The target is Spore coat protein U (SCPU) domain-containing protein from Pseudomonas: MNKKLLPFALLFVSVSGMAGQASVTKVDTPNRIVLPGGTGLSVYTIGSRDMQGQTIAKIDSIEWSTTGYPRSIGEAVELCFRTYGAGTRCVPIAPNSYGVSYDFNDESFYPGAGVNIRHTTTAGSARNSQPSGQDTVRFNISY

The starting binder is a nanobody, numbered sequentially rather than by an antibody scheme: QVQLQESGGGLVQPGGSLRLSCAASGTTSIVILDGWYRQAPGKERELVASIFVTDIPTYAESVEGRFTISRDNVKNTLYLQMNSLKPEDTAMYYCRDILHDSWGQGTQVTVSS

Here is the predicted structure of the unmutated complex.
Amino acid sequence: MNKKLLPFALLFVSVSGMAGQASVTKVDTPNRIVLPGGTGLSVYTIGSRDMQGQTIAKIDSIEWSTTGYPRSIGEAVELCFRTYGAGTRCVPIAPNSYGVSYDFNDESFYPGAGVNIRHTTTAGSARNSQPSGQDTVRFNISY
Amino acid sequence: QVQLQESGGGLVQPGGSLRLSCAASGTTSIVILDGWYRQAPGKERELVASIFVTDIPTYAESVEGRFTISRDNVKNTLYLQMNSLKPEDTAMYYCRDILHDSWGQGTQVTVSS
């Protein structure tokens, strides 16, 4: 399945998740940023229960939404794919926003891998900056 | 402060149809309506249908093929078309702003002969 769903039109016939396709949604609230220039992190780990009975799946896209830190200045946000035991690769995304990433379609969906959403503020930001909400990712996968 | 208003519930006979709406108002802040949830008396709240950033929906197995979720991003309104209603669909139906983890008041759906 791809992202060709009709805008505002009723989805007909079958829903996403037809033969060999699924979506997995995960939510996390990033931590309070105590010091200016610090980092707030949301962590999402793929577990065996996410696998739809498979051992590995293809990532077709990652939908995301991000909270803001209203008292922070110059917030930068990254979506990072994390492989188990390997490095992390990050792409920039917007704070307090939403979007879709295709940057990780070369990665696999398997237990122990995951993503992080990393919020970084500037040195001029207020201390003890609280997120206004939570971060969400939705993996769209095929197998 | 975001206010979510569910509407469109009511009493309907088995096999009937209803269309629920969830409108977000009272704010200039971003709101992300991620889906419809329901709670029957004495049961836990469960996800019924989800749509997130894209137009890719997912459904609980119990409603697949009968319910259709859709969204109007301009009006910031989420819809649930419910066809072929069964007594088991009787519940209070809620929408959620997943960004702020906030809920509407709910709209009651009752399916009985």
């Amino acid at each position: 399945m791809n992202k060709k769903l009709l805008p505002f039109a009723l989805l007909f016939v079958s829903v996403s998740g037809m033969a060999g396709q699924a979506s997995v949604t995960k939510v996390d609230t990033p931590n309070r940023i105590v010091l200016p220039g610090g980092t707030g992190l949301s962590v999402y780990t793929i577990g065996s229960r996410d696998m739809q009975g498979q051992t590995i799946a293809k990532i077709d896209s990652i939908e995301w939404s991000t909270t803001g830190y209203p008292r922070s200045i110059g917030e930068a946000v990254e979506l990072c794919f994390r492989t188990y035991g390997a490095g992390t690769r990050c792409v920039p995304i917007a704070p307090n926003s939403y979007g879709v990433s295709y940057d990780f379609n070369d990665e696999s969906f398997y237990p122990g891998a995951g993503v992080n959403i990393r919020h970084t503020t500037t040195a001029g930001s207020a201390r003890n900056s609280q997120p206004s909400g939570q971060d969400t990712v939705r993996f769209n996968i095929s197998y | 402060q975001v206010q979510l208003q569910e509407s469109g519930g009511g009493l309907v006979q088995p096999g009937g149809s209803l269309r629920l709406s969830c409108a977000a108002s009272g704010t200039t802040s971003i709101v992300i309506l991620d889906g419809w949830y329901r709670q029957a008396p004495g049961k836990e709240r469960e996800l019924v249908a989800s749509i997130f950033v894209t137009d890719i929906p997912t459904y609980a197995e119990s409603v697949e093929g009968r319910f259709t979720i859709s969204r109007d991003n301009v009006k910031n309104t989420l819809y649930l078309q419910m066809n072929s209603l069964k007594p088991e669909d009787t519940a209070m139906y809620y929408c959620r702003d997943i960004l702020h983890d906030s809920w509407g008041q709910g709209t009651q759906v009752t399916v009985s002969s």

Every structure and binding effect described here is computed, not measured.

What is your verdict on T58D, in the binder's CDR2: a help, a hindrance, or neither?

Prediction: A hindrance, so the starting design remains the running best. Aspartate rests against target S23 just as threonine does. Elsewhere, binder S50 gains a hydrogen bond to target R138, while binder I30 loses touch with target N96. That exchange does not clearly explain the setback.

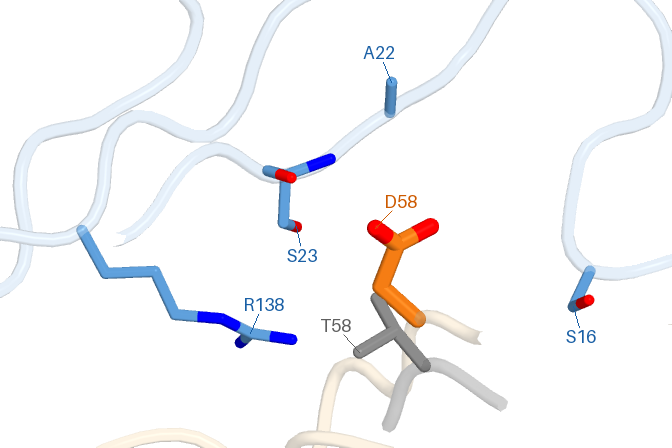
T58D with target S16, A22, S23 and R138; in close-ups the old side chain is gray, the new one orange and the target's residues blue. Dashes in these pictures mark polar contacts in a single prediction; a bond that most other predictions lack is treated as absent in the text.

Does the V31I design, altered in CDR1, gain or lose affinity for the target?

Prediction: It loses a great deal. V31 has no steady contact with the target, yet with isoleucine the binder cannot be placed reliably. The contacts do not reveal why.

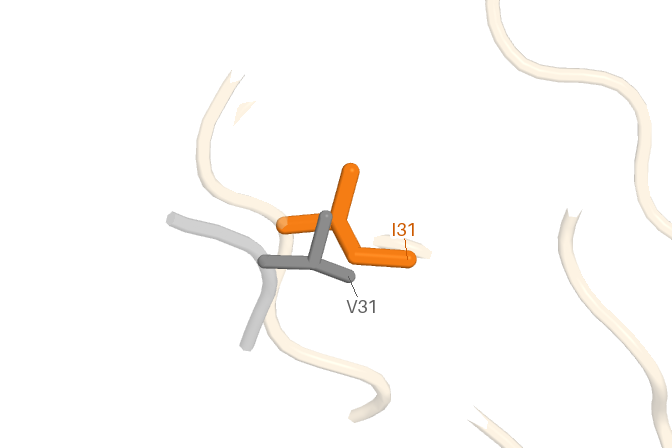
V31I, with no target residue close enough to draw.

Does F52N, in CDR2, reduce how well the binder holds on?

Prediction: Yes, sharply. The F52 ring lies against target E63, W64, S65, T136 and R138, and with asparagine no convincing complex emerges. A small polar amide probably cannot cover this stretch of strands as a broad ring does.

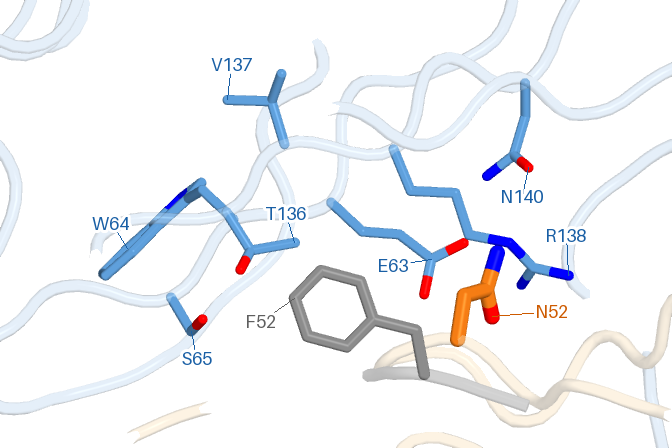
F52N overlaid on the earlier pose, with target residues including E63, W64, S65, T136 and R138.

How would you judge I56Q, also in CDR2: help, hindrance, or neither?

Prediction: A major hindrance. Glutamine keeps the backbone hydrogen bond to target R138, but the binder shifts and its I30 leaves target N96. A branched, nonpolar side chain may help hold this loop in shape.

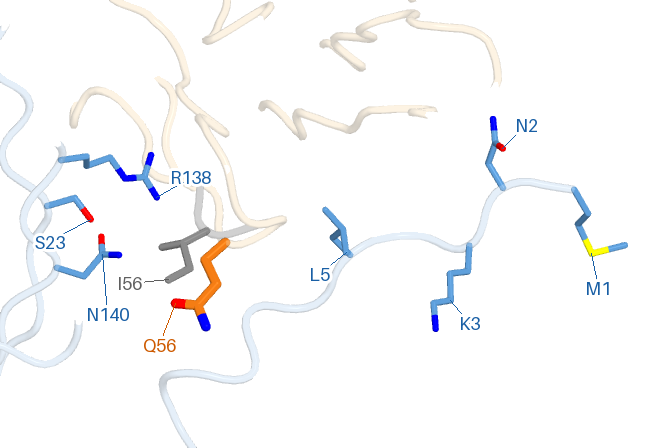
I56Q with nearby target residues, including S23, R138 and N140.

Is affinity gained or lost with F52D+V53R in CDR2?

Prediction: Lost, and heavily, with no dependable binding arrangement left. Beside the F52 ring, binder V53 normally nestles against target E63, Y98 and G99, its backbone hydrogen-bonding to E63. Two charged residues probably suit this close packing poorly, although their effects cannot be separated.

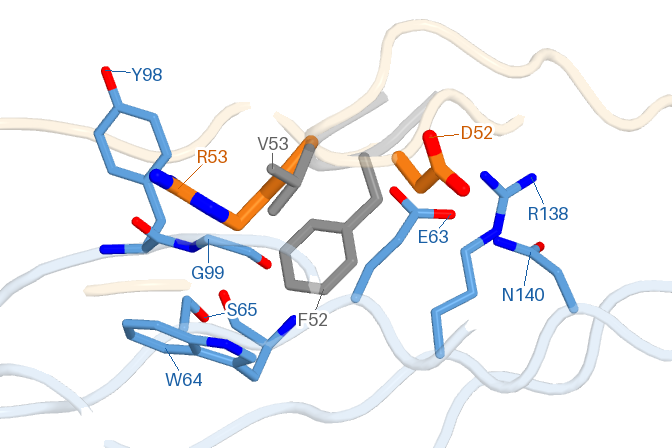
F52D+V53R overlaid on the earlier pose, near target E63, W64, Y98, G99 and R138.

Does F52I+V53M, at the same positions, loosen the binder's hold?

Prediction: Yes, severely. Both residues stay hydrophobic, yet the fit around target E63, W64 and Y98 can no longer be modelled with confidence. Shape therefore seems to matter here as well as nonpolar character.

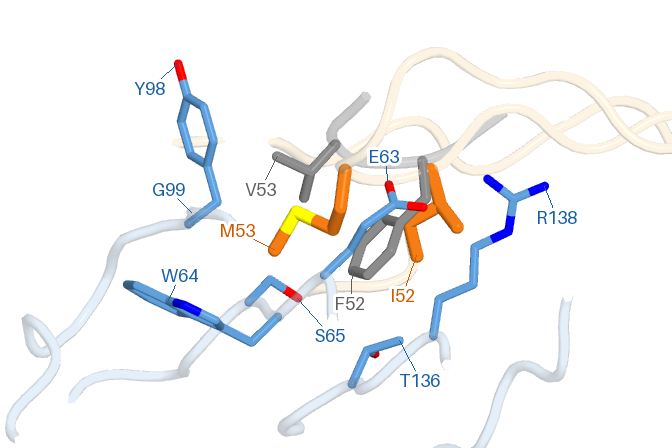
F52I+V53M superimposed on the earlier pose, near target E63, W64, S65, Y98 and R138.

Could you give me your verdict on L99Y, in CDR3: a help, a hindrance, or neither?

Prediction: A help, and this design becomes the running best. Leucine touches target T67 and makes a backbone-to-backbone hydrogen bond with Q134. As the binder shifts, tyrosine keeps both, reaches target S132 and G133, and hydrogen-bonds to N96, S132 and the backbone of G68. A longer side chain with a polar tip appears to suit these polar loops.

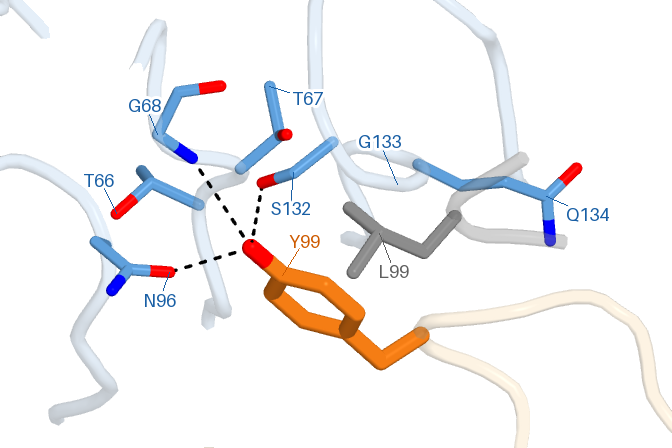
L99Y with target T67, G68, N96, S132, G133 and Q134.

With L99Y carried forward, does T58H in CDR2 raise or lower affinity?

Prediction: It lowers it greatly. In the running best, T58 sits against target S23 and hydrogen-bonds to R138; with histidine, the binder's placement becomes uncertain. Since aspartate also fares worse, threonine's compact shape and hydroxyl may be what fits.

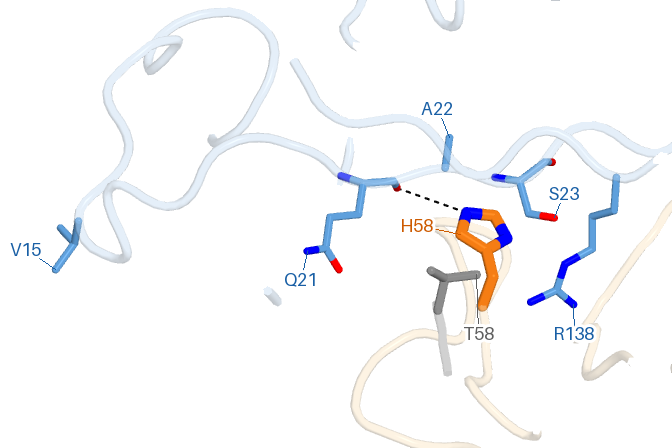
T58H with target V15, Q21, A22, S23 and R138.

May I ask whether T54H+I98S, spanning CDR2 and CDR3, weakens the hold?

Prediction: It does, drastically, and no trustworthy complex remains. Binder T54 hydrogen-bonds to target E63 through both backbone and side chain and touches V100. Binder I98 leans on target V27, with a backbone bond to Q134. Losing the hydroxyl, the hydrophobic contact or both could be responsible.

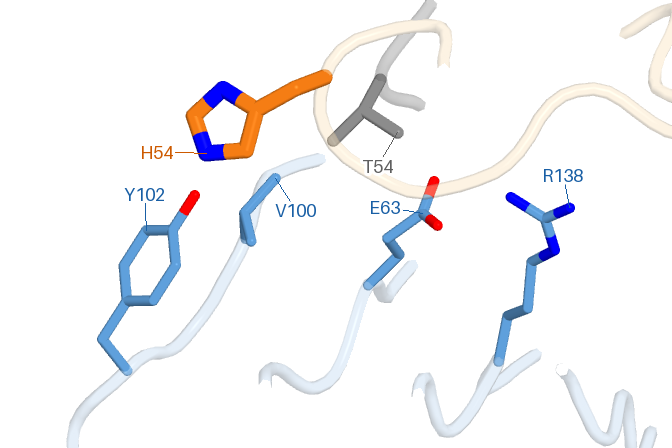
T54H overlaid on the earlier pose, with target E63, V100, Y102 and R138.

Would you call V31I+Y99R, in CDR1 and CDR3, a help, a hindrance, or neither?

Prediction: A help, and both mutations enter the running best. Arginine gives up tyrosine's contacts with target T67, G68, S132 and G133, but keeps bonds to N96 and Q134. It adds hydrogen bonds to target S65 and the backbones of T66 and S97, plausibly because its tip is rich in donors. Binder T54 loses target V100, and I31 makes no steady contact. The contacts point toward arginine, but Y99R is not tested alone, so the gain belongs to the pair.

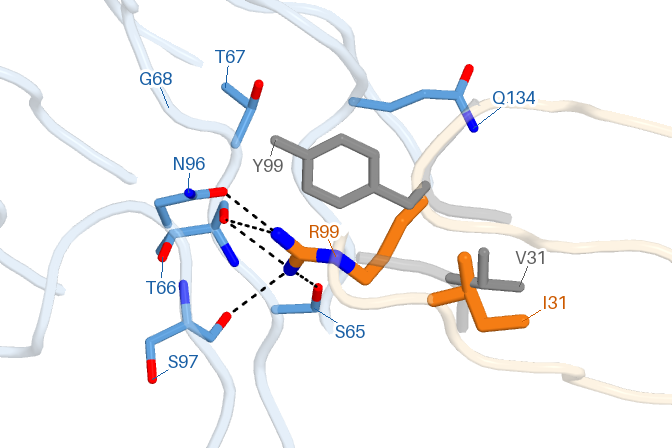
V31I+Y99R with target S65, T66, N96, S97 and Q134.

On this new background, does S50R+F52N in CDR2 gain or lose affinity?

Prediction: It loses by a wide margin, with no settled way of docking. S50 only grazes target T25 and R138, whereas F52 is central to the interface. F52N is already damaging alone in the starting design, so arginine's share is unknown.

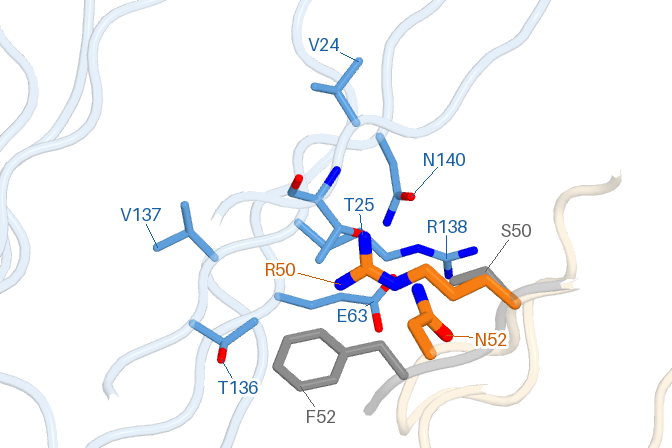
S50R+F52N placed on the earlier pose, near target T25, E63, T136 and R138.

Does I30V+I32V, in CDR1, reduce the binder's grip?

Prediction: Yes, greatly. Both valines still meet target Y98, as the isoleucines do, and binder V53 and T54 even gain contact with target V100. The contacts do not explain the loss, though shorter side chains may cover the Y98 ring less fully.

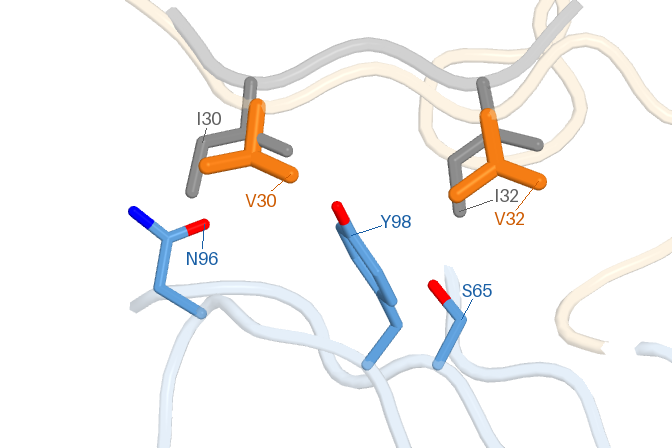
I30V+I32V with target S65, N96 and Y98.

What do you make of S50W in CDR2: help, hindrance, or neither?

Prediction: A serious hindrance. Tryptophan presses on target T25 and R138, which serine merely brushes, and binder T58 picks up target F12. The binder also shifts, suggesting that the bulky ring makes its contacts at the expense of the overall fit.

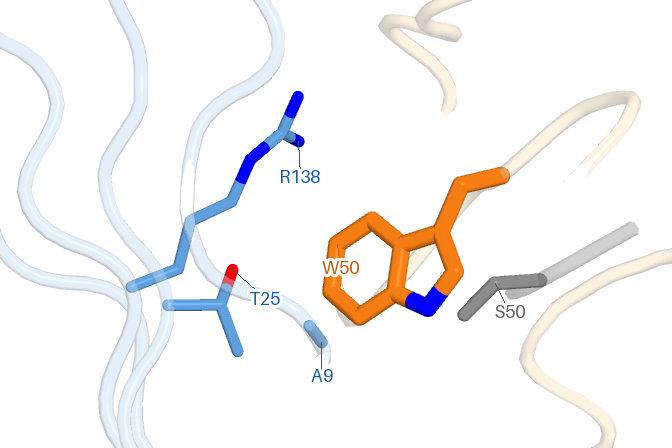
S50W with target A9, T25 and R138.

Can you tell me whether I56V, in CDR2, gains or loses affinity?

Prediction: Neither; affinity is about the same, and the running best keeps I56. The backbone bond to target R138 persists. Unlike glutamine, valine preserves isoleucine's branched, nonpolar character, which may be why it is tolerated.

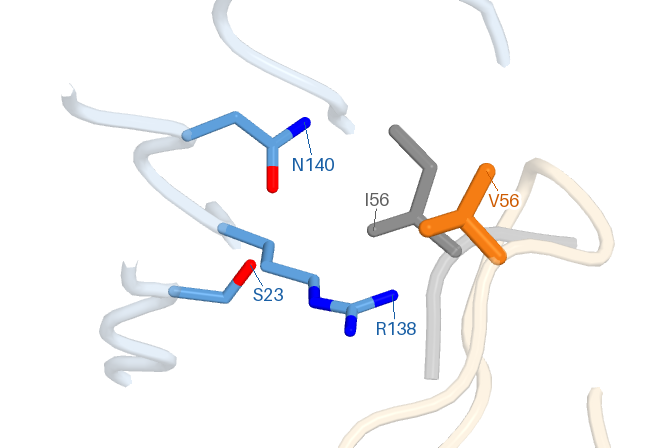
I56V with target S23, R138 and N140.

Is the hold reduced by I51F+T54E in CDR2?

Prediction: Yes, steeply, and the binder finds no reliable position. I51 only skims target R138, while T54 hydrogen-bonds to target E63. Glutamate could repel E63, and phenylalanine could crowd the loop, but neither effect is isolated.

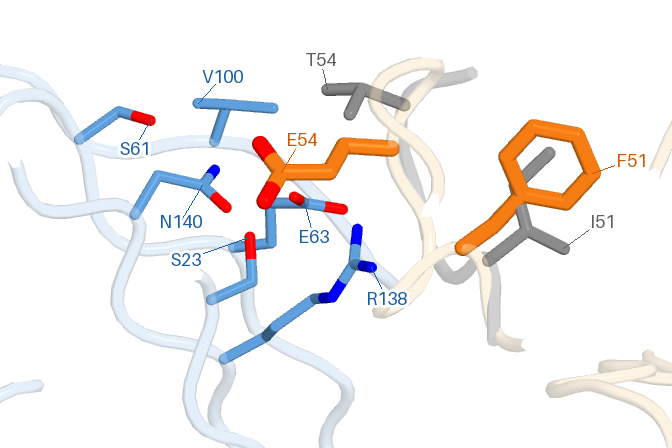
I51F+T54E overlaid on the earlier pose, near target S23, E63, V100 and R138.

And your verdict on S50R+F52Y, in the same loop: does it help, hinder, or do neither?

Prediction: It hinders badly, leaving the docking in doubt. Tyrosine retains a ring but adds a hydroxyl where F52 fits against target E63 and R138. Arginine adds bulk and positive charge near that same R138. Either mutation could be at fault.

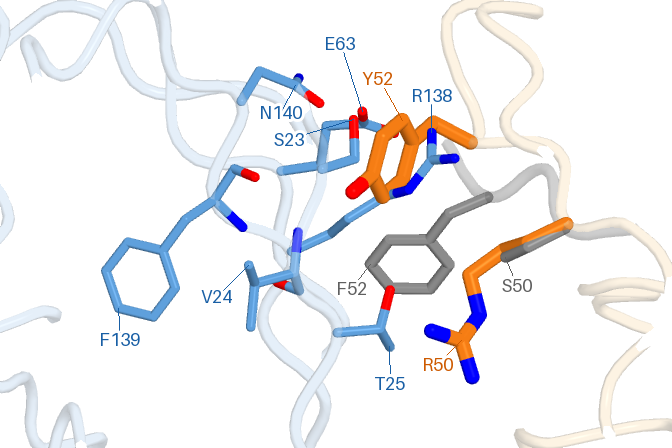
S50R+F52Y superimposed on the earlier pose, near target T25, E63 and R138.

Does affinity rise or fall with I30T+T54G, in CDR1 and CDR2?

Prediction: It falls a long way. Binder position 30 loses its contact with target Y98, and G54 retains only the backbone bond to target E63. The binder shifts, its V53 leaving target G99 and its R99 losing the bond to target S65. Together, the original side chains seem to steady the wider interface.

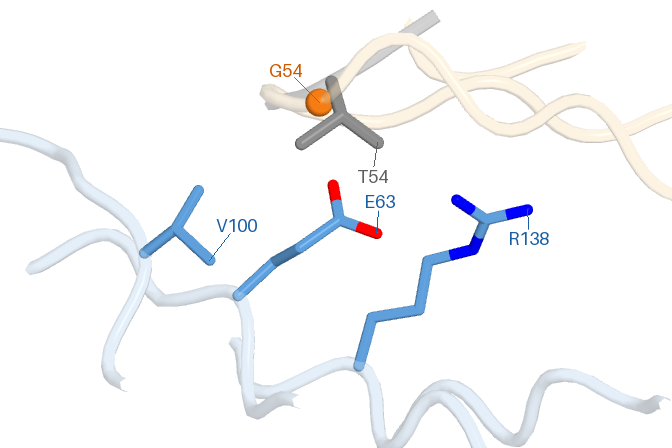
T54G with target E63, V100 and R138.

Does F52T, in CDR2, weaken the binder's hold?

Prediction: Yes, profoundly, and no credible complex is found. Threonine is probably too small to reach across target E63, W64, S65, T136 and R138 as phenylalanine does.

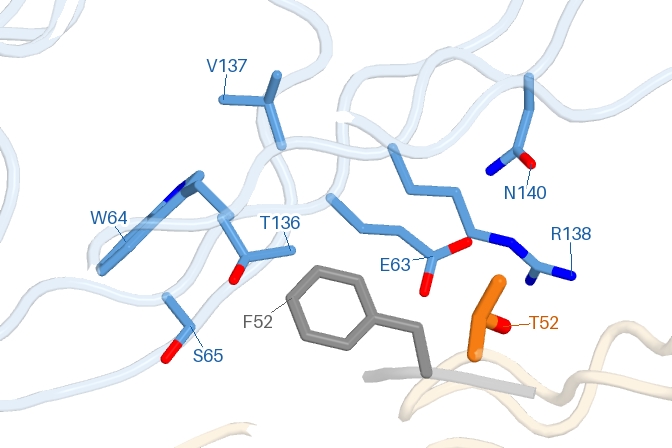
F52T overlaid on the earlier pose, with target E63, W64, S65, T136 and R138.

The best design overall carries V31I+L99R relative to the start, has a confidently modelled interface and is predicted to bind far better: QVQLQESGGGLVQPGGSLRLSCAASGTTSIIILDGWYRQAPGKERELVASIFVTDIPTYAESVEGRFTISRDNVKNTLYLQMNSLKPEDTAMYYCRDIRHDSWGQGTQVTVSS

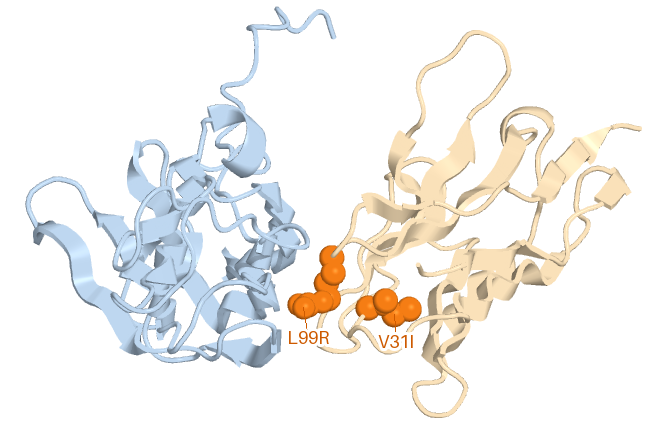
The final complex, with the target pale blue, the binder pale orange and the side chains changed by V31I+L99R as orange spheres.

So what does this target want from a binder? The predictions favor phenylalanine at binder position 52, spread over the strands bearing target E63 and R138. Around it, they favor compact binder residues: V53 and T54 against target E63, isoleucine or valine at 56, and T58 bonding to target R138. The best design also keeps hydrophobic cover, with binder I30 and I32 on target Y98 and binder I98 on target V27.

At binder position 99, the predictions favor a long side chain that can hydrogen-bond around target N96. Tyrosine improves on leucine, and arginine paired with I31 does better still, even though V31I alone fares badly in the starting design.

They disfavor replacing F52, adding bulk at binder position 50, or putting glutamine at 56 or aspartate or histidine at 58. Shortening I30 and I32 together is also costly, as is every tested pair that replaces V53 or T54. Extra contacts alone do not ensure better predicted binding.